# A nanobody against a Clan AA aspartic protease

The target is a Clan AA aspartic protease from unclassified Bacteroidota, possibly a single domain of it.

Target sequence: MKLKSYKIPLEIIEMDGDGYHLLVKCKINKLKNCNLVIDTGASKTVFDKSAIFDFVEIIENDQELHSAGINADFMESYFCNIKNLTIVDFKINNFQSVLIDLTNINELYLKTINKKLTGLIGGDFLMEYNAVIDYKKKILKLSY

Starting nanobody, numbered sequentially along the chain: EVQLVESGGGLVQAGGSLRLSCVASGIEYINDFMAWYRQPPGNERDWVATIASSFKAYADSVKGRFTVSRDNAKNTLYLQMNSLEPEDTATYYCWDILRRIWGQGTLVTVSS

Structure prediction before any mutation:
């Protein structure tokens, strides 16, 4: 079976005191000019609740969350559906994911490099799309 | 079957410290998206801290006093609690965010 290949521009940015961070630009439904950080140490791809909650479909059942005894005002995570996730020219329809509170990390990216961080790409995504991270060419290669 | 078991709770005087542990069984390792919650007597569970891969977040009430960490070699999630106050008295639970599994809880009592 022949895989279709996409080359995504990879931004490699030195964060003072925190090494090099690997960013890709994305669009999440109608929300433009977003960034995802590649985190090969993360098992799952997750998105920042504070950044995208109003732009995605929440697929949580409030009854299920209430029965678990979680205070709704301090809800830490949500399951969501992203109808259209676009990473430059790579497009995924109906991407199901988890929102978690990444406010502190988002604020760091805004303050330090003036970029909106909306999530992190973890090993689940990287494995599913056969990712190759090319530091020399500054490309994330995806195929499927 | 995955189970989470907390330990390290107990009675401590105000200003003291405790280290809570959460050990996962039924899987090879505790995952990288975990949280701590606490339930004060007669109240609902409140969020305390989250570890998401290399990123950490804390409730305002515990910032600077509590530290969440994970030791993959020991399959253990930790909550280091310093400068404890009576308002920190609660049953503390670990929470697996992705699997949506609660631990059994461990009681922390902070006396004045």

All structures and binding outcomes described here are computed predictions, not measurements.

## 1. Phe33→Ile + Ser54→Lys + Arg100→Thr

This variant ranks far worse than the starting nanobody, which remains the parent sequence. In the parent, Phe33 of CDR1 lies against the target's Ala42, Lys44, Val46 and Ile100, while Arg100 of CDR3 forms a salt bridge with target Glu60. Isoleucine offers less surface, threonine has no charge, and lysine adds bulk near target Asp39. The variant has no reliable predicted pose, so these costs are only inferred.

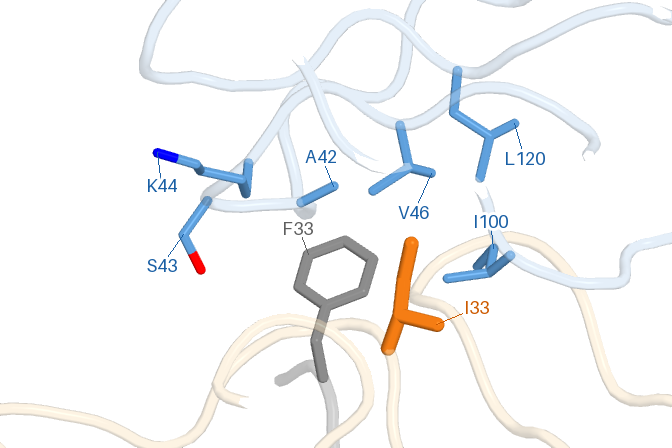
Phe33→Ile near target Ala42, Lys44, Val46 and Ile100, with the old side chain gray, the new one orange and target residues blue. The close-ups each come from a single predicted structure, whose polar contacts are dashed; only those that persist from model to model count as bonds in the text.

## 2. Phe33→Trp + Thr50→Arg + Phe55→Ser

The result ranks far worse than the parent sequence, and its placement is uncertain. In CDR2, Thr50 originally hydrogen-bonds to target Glu76, and Phe55 covers target Ile105 and Leu120. Arginine could in principle pair with the glutamate, but serine probably leaves the hydrophobic patch bare, and tryptophan may crowd the site of Phe33.

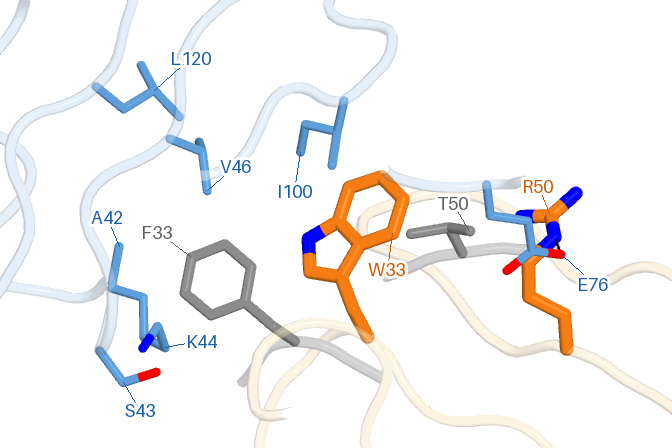
Phe33→Trp + Thr50→Arg, with target Ala42, Val46, Glu76 and Ile100.

## 3. Asp32→Ser + Phe55→Glu + Trp95→Val

These substitutions rank far worse and yield no dependable pose. The parent's Asp32 hydrogen-bonds to both the backbone and the side chain of target Ser43, which the shorter serine may not reproduce. Glu55 would bring a charge to a hydrophobic patch, and Trp95 only grazes the target in the parent.

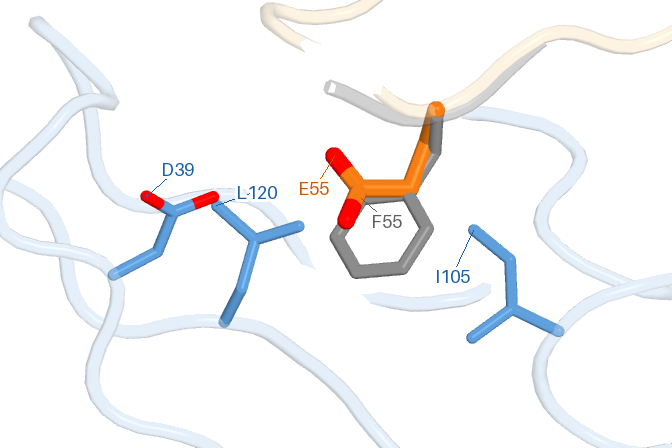
Phe55→Glu beside target Asp39, Ile105 and Leu120.

## 4. Phe33→Tyr + Thr50→Glu + Ser53→Tyr + Ile97→Val

The variant ranks far worse, with no trustworthy docking. The parent's Ser53 hydrogen-bonds to target Asp39 beside Ala42, where a tyrosine would demand much more room. Thr50 and Ile97 both touch target Glu76, so a glutamate at binder position 50 could introduce repulsion.

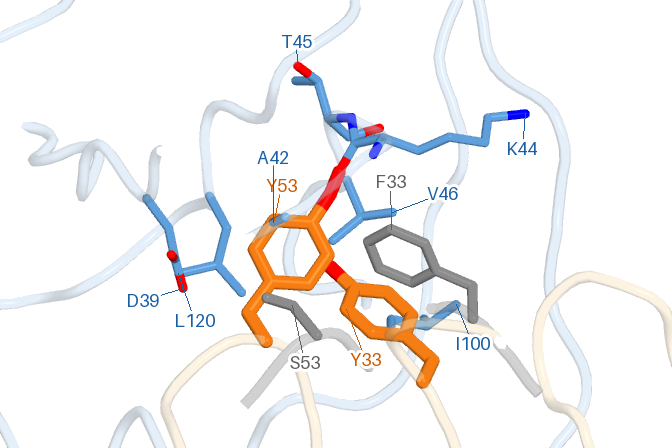
Ser53→Tyr + Phe33→Tyr near target Asp39, Ala42, Val46 and Ile100.

## 5. Asp32→Leu + Phe33→Arg + Lys56→Arg

This combination ranks far worse and cannot be placed with confidence. Leucine's side chain cannot hydrogen-bond to target Ser43, and Arg33 would bring a positive charge to a largely nonpolar site beside target Lys44. The parent's Lys56 has no lasting contact to lose.

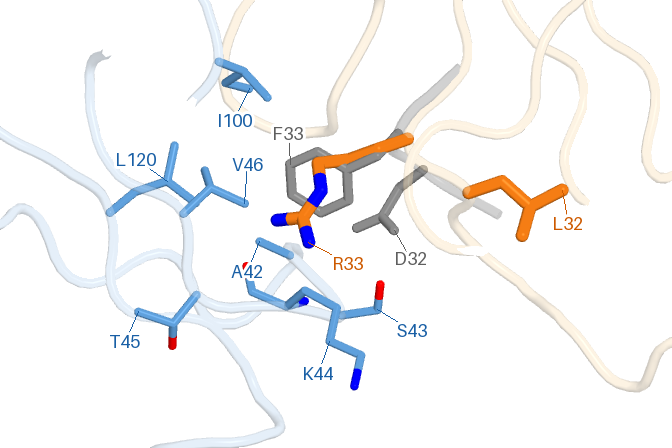
Phe33→Arg + Asp32→Leu, with target Ser43, Lys44, Val46 and Ile100.

## 6. Phe33→Trp + Ser53→Val + Phe55→Ile

Against the parent sequence, this variant ranks far worse. Its pose is unresolved, but valine lacks the hydroxyl that bonds to target Asp39, and the other substitutions reshape the side chains facing target Val46, Ile100 and Ile105. Hydrophobic character alone does not seem to ensure a fit.

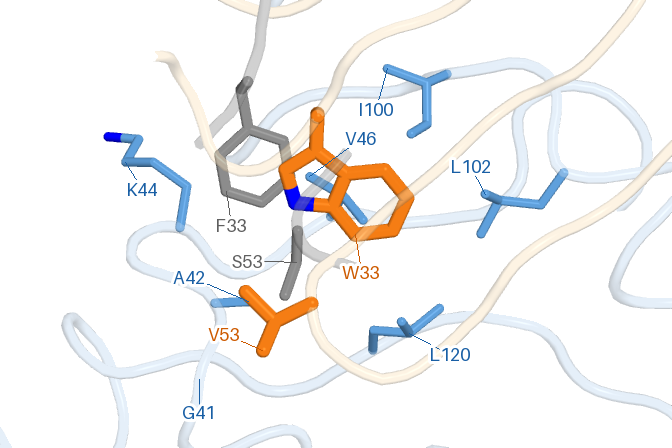
Phe33→Trp + Ser53→Val near target Gly41, Ala42, Val46 and Ile100.

## 7. Phe33→Val + Phe55→Leu + Arg100→Lys

The variant ranks far worse, again without a credible pose. Leu55 stays hydrophobic and Lys100 stays positive, whereas valine removes much of the surface that Phe33 presents to the target. That makes Val33 a plausible cause, though it is not tested alone.

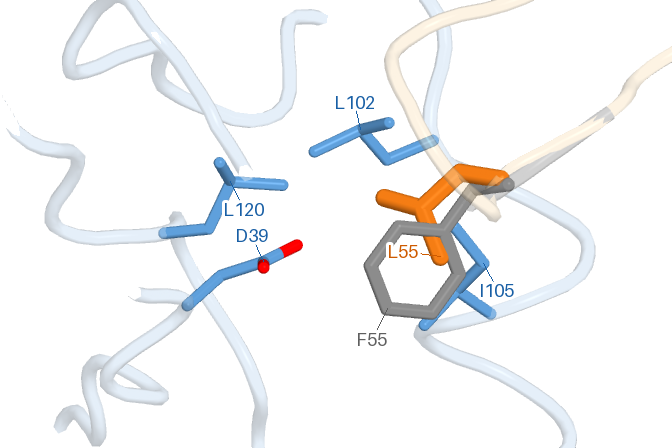
Phe55→Leu beside target Leu102, Ile105 and Leu120.

## 8. Ser53→Tyr + Phe55→Asn + Leu98→Gln + Arg100→Phe

This set ranks worse, and its binding mode is uncertain. The parent's Leu98 rests against target Lys44 and Val98. Polar replacements there and at Phe55 probably weaken nonpolar packing, while Phe100 cannot keep the salt bridge to target Glu60.

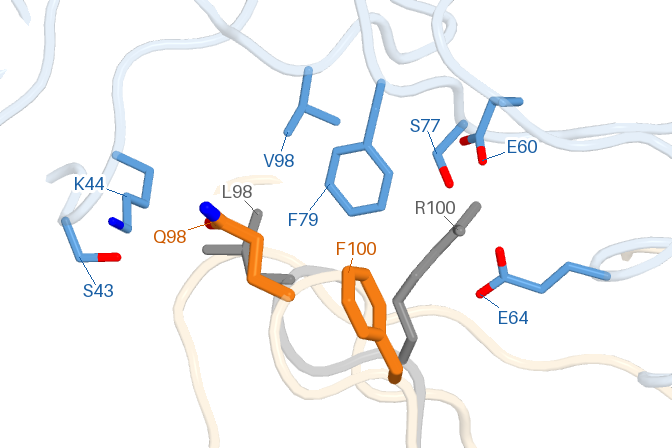
Arg100→Phe + Leu98→Gln, with target Lys44, Glu60, Phe79 and Val98.

## 9. Asp32→Asn + Phe33→Thr + Phe55→Tyr

The substitutions rank far worse, leaving no convincing pose. Asparagine resembles Asp32 in shape but changes the hydrogen-bonding groups offered to target Ser43. Threonine gives up the Phe33 ring, and Tyr55 adds a hydroxyl near target Ile105 and Leu120.

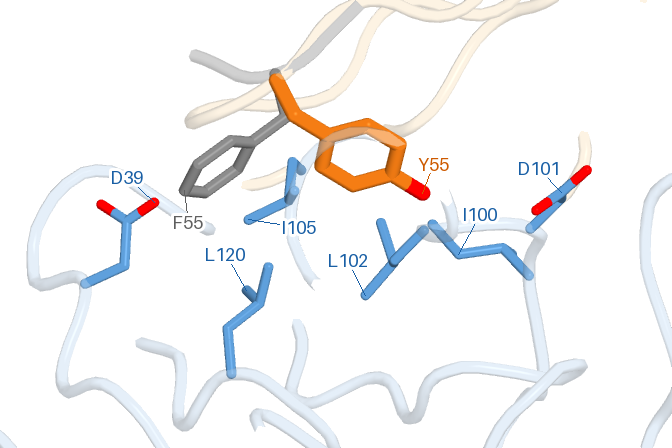
Phe55→Tyr near target Asp39, Leu102, Ile105 and Leu120.

## 10. Asp32→Ile + Ser53→Thr + Lys56→Ser + Ile97→Lys

This variant ranks far worse and has no well-defined placement. Lys97 might complement target Glu76, and Thr53 keeps a hydroxyl for target Asp39. Ile32, however, cannot make the aspartate's side-chain hydrogen bonds to target Ser43, which may outweigh any gain.

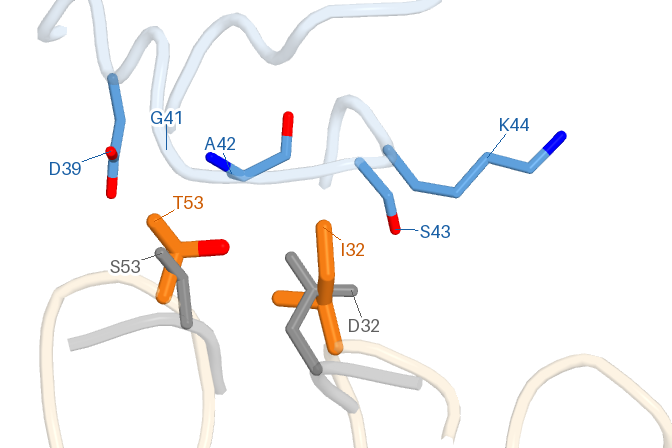
Asp32→Ile + Ser53→Thr beside target Asp39, Ala42 and Ser43.

## 11. Ile30→Lys + Ser53→Gly + Phe55→Leu

The variant ranks far better and becomes the parent sequence. The nanobody shifts on the target. Gly53 gives up the serine's hydrogen bond and only brushes target Asp39, Gly41 and Ala42, while Leu55 takes over the contact with target Ile105 and Leu120. Lys30, like the isoleucine before it, makes no persistent contact.

Smaller side chains may let CDR2 settle more comfortably, but no substitution is isolated. Leu55 also appears in variant 7, so its success seems to depend on the residues around it.

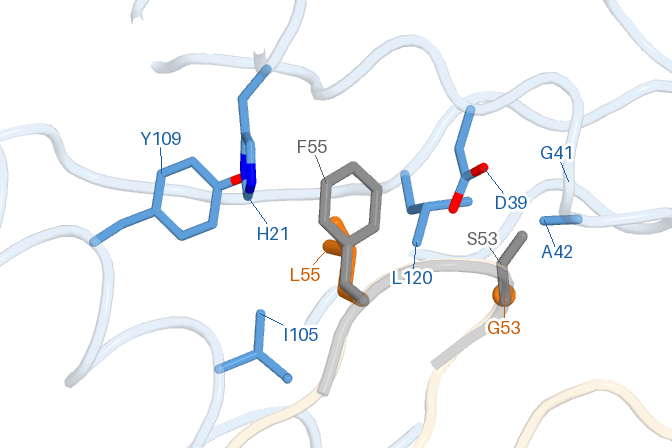
Phe55→Leu + Ser53→Gly, with target Asp39, Gly41, Ala42, Ile105 and Leu120.

## 12. Asp32→His + Phe33→Ala + Gly53→Tyr

Compared with the new parent sequence, this variant ranks worse. His32 loses the hydrogen bonds to target Ser43. Where Phe33 meets target Val46, Ile100 and Leu120, alanine retains only a faint contact with Ile100. Tyr53 reaches target Ala42, Val46 and Leu120, partly replacing the missing ring, but apparently does not make up for the losses in CDR1.

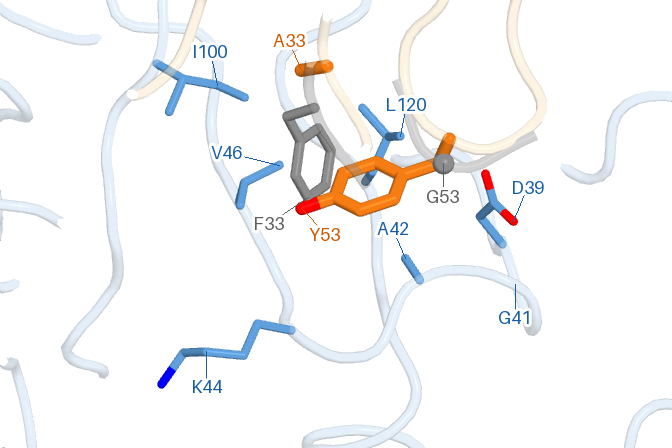
Gly53→Tyr + Phe33→Ala near target Ala42, Val46, Ile100 and Leu120.

## 13. Tyr29→Ala + Ala52→Val + Lys56→Leu + Arg100→Lys

This combination ranks better and is carried forward. Ala52 only skims the target, whereas Val52 fits against target Ile100, Leu102 and Ile105, plausibly filling hydrophobic space. The binder's Arg100, only loosely engaged since the pose shifted, gives way to a lysine that lies along target Ser77 and hydrogen-bonds to its backbone.

Framework Tyr37 also gains contact with target Phe74 and a hydrogen bond to the backbone of target Met75. Binder positions 29 and 56 make little or no contact, and the credit belongs to the set as a whole.

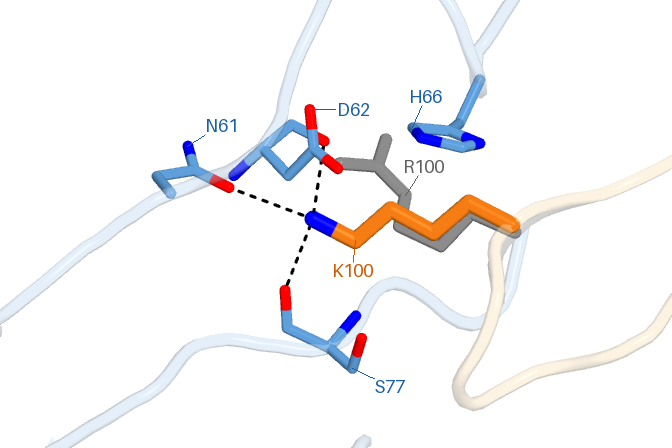
Arg100→Lys, with target Asn61, Asp62, His66 and Ser77.

## 14. Asp32→Gln + Phe33→Tyr + Thr50→Phe + Gly53→His

The variant ranks far worse than the parent sequence, and no reliable pose emerges. Every replacement is larger than the original. Crowding is therefore plausible where Asp32 bonds to target Ser43, Phe33 sits by target Val46, Thr50 touches target Met75 and Gly53 approaches target Asp39.

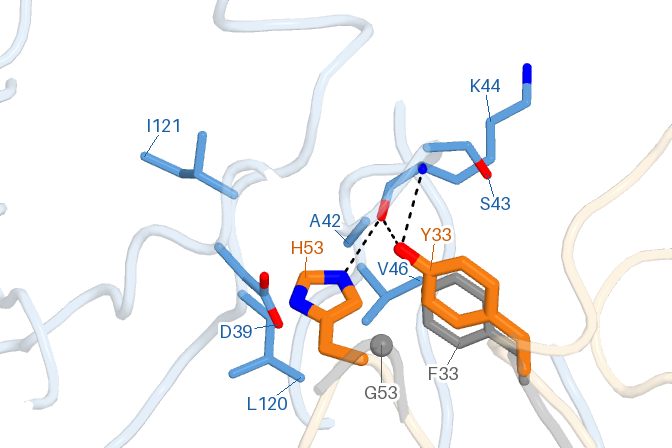
Phe33→Tyr + Gly53→His near target Asp39, Ala42, Lys44 and Val46.

## 15. Ser54→Arg + Trp95→Leu + Ile101→His

These substitutions rank worse. The parent's Ser54 hydrogen-bonds to target Asp39 through both backbone and side chain. Arginine keeps the backbone bond but, despite its complementary charge, forms no salt bridge.

Leu95 touches target Glu76, giving up the tryptophan's contact with target Phe74 and its hydrogen bond to the Met75 backbone. Binder Tyr37, Thr50 and Ile97 also lose their contacts with Met75, suggesting that this target loop is less well held. Binder position 101 stays off the interface.

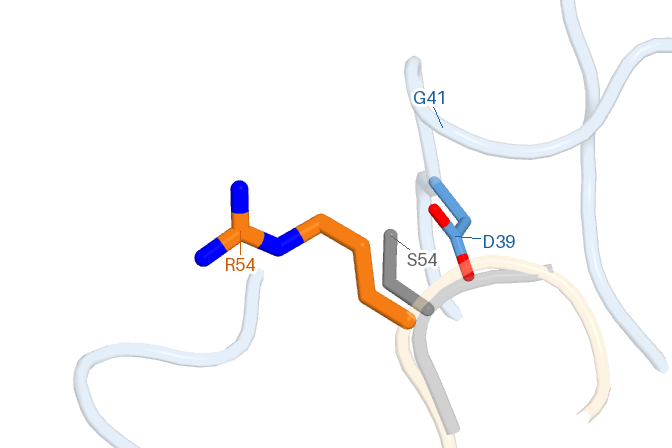
Ser54→Arg beside target Asp39 and Gly41.

## 16. Asp32→Asn + Leu55→Gln + Lys100→Gln

This variant ranks worse. The pose shifts, and Gln55 hydrogen-bonds to target His21, Asp39 and Tyr109 while losing the leucine's contact with target Leu120. Asn32 trades target Ser43 for the backbone of Gly41, Gln100 only grazes target Ser77, and binder Tyr37 lets go of target Phe74 and Met75. New hydrogen bonds need not pay for displaced ones, particularly as burying a polar group costs it its bonds to water.

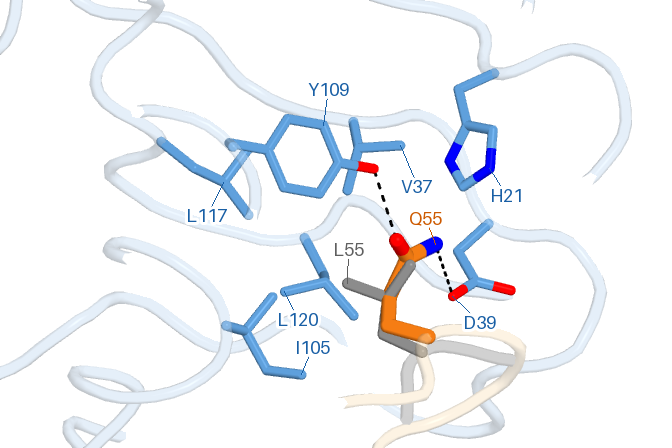
Leu55→Gln among target His21, Val37, Asp39, Ile105 and Tyr109.

## 17. Glu28→Gly + Asn31→Val + Arg99→Asn

The variant ranks better and becomes the parent sequence. None of these positions holds a steady target contact before or after substitution. Nearby, binder Lys30 comes to rest against target Ser43, while Trp95 loses contact with target Phe74. The contacts do not clearly explain the gain, which may reflect altered loop conformations.

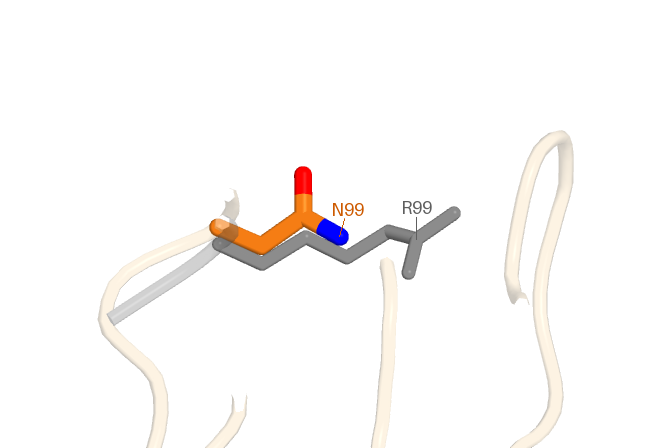
Arg99→Asn, with no target residue close enough to be drawn.

## 18. Ser54→Lys + Ile97→Trp + Leu98→Asp + Lys100→Gln

This set ranks far worse, so the parent sequence is retained. Several new contacts look attractive: Asp98 forms a salt bridge with target Lys44 in place of leucine's packing, and Lys54 hydrogen-bonds to target Thr40.

However, Lys54 loses the serine's side-chain bond to target Asp39, Trp97 lacks the isoleucine's backbone bond to target Ser77, and Gln100 no longer reaches target Leu65. Binder Tyr37 also loses its bond to the backbone of target Met75. These losses may together outweigh the gains.

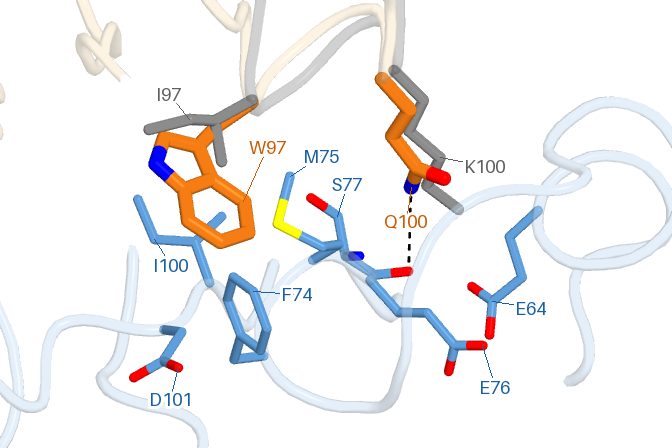
Lys100→Gln + Ile97→Trp near target Met75, Ser77, Ile100 and Asp101.

## The resulting design

The best design is variant 17, which carries the substitutions of variants 11, 13 and 17. It ranks far better than the starting nanobody and has a confidently predicted interface.

Final sequence: EVQLVESGGGLVQAGGSLRLSCVASGIGAKVDFMAWYRQPPGNERDWVATIVGSLLAYADSVKGRFTVSRDNAKNTLYLQMNSLEPEDTATYYCWDILNKIWGQGTLVTVSS

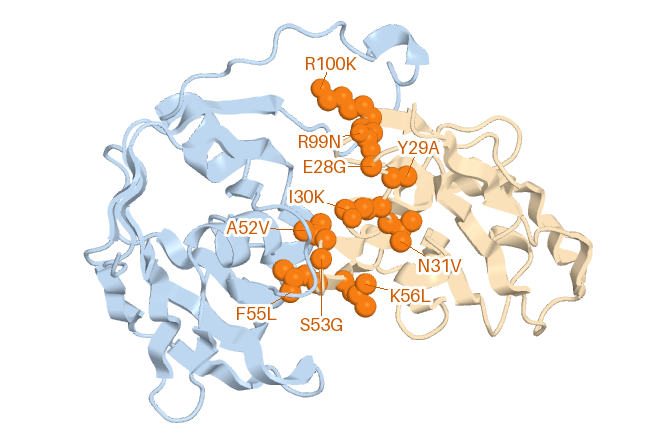
The final complex, with the target pale blue, the binder pale orange and side chains that differ from the start as orange spheres.

## What this target wants from a binder

The predictions favor well-fitted hydrophobic side chains over the target's Val46, Ile100, Leu102, Ile105 and Leu120, supplied here by binder Phe33, Val52 and Leu55. Beside them, binder Asp32 hydrogen-bonds to target Ser43, the small Ser54 bonds to target Asp39, and Gly53 leaves room between the partners.

A further region to hold is the target's Phe74–Ser77 stretch. Binder Tyr37 and Trp95 hydrogen-bond to the Met75 backbone, Ile97 adds packing and a backbone bond to Ser77, and the long Lys100 reaches target Ser77 and Leu65. Binder Leu98 provides a nonpolar contact with target Lys44.

The predictions disfavor every variant that replaces Asp32 or Phe33, puts a polar residue at binder position 55 or 98, or enlarges position 53 or 54. Because substitutions always come in groups, these are tendencies rather than isolated effects. Overall, the predictions favor close fit and preserved backbone hydrogen bonds over added bulk or charge.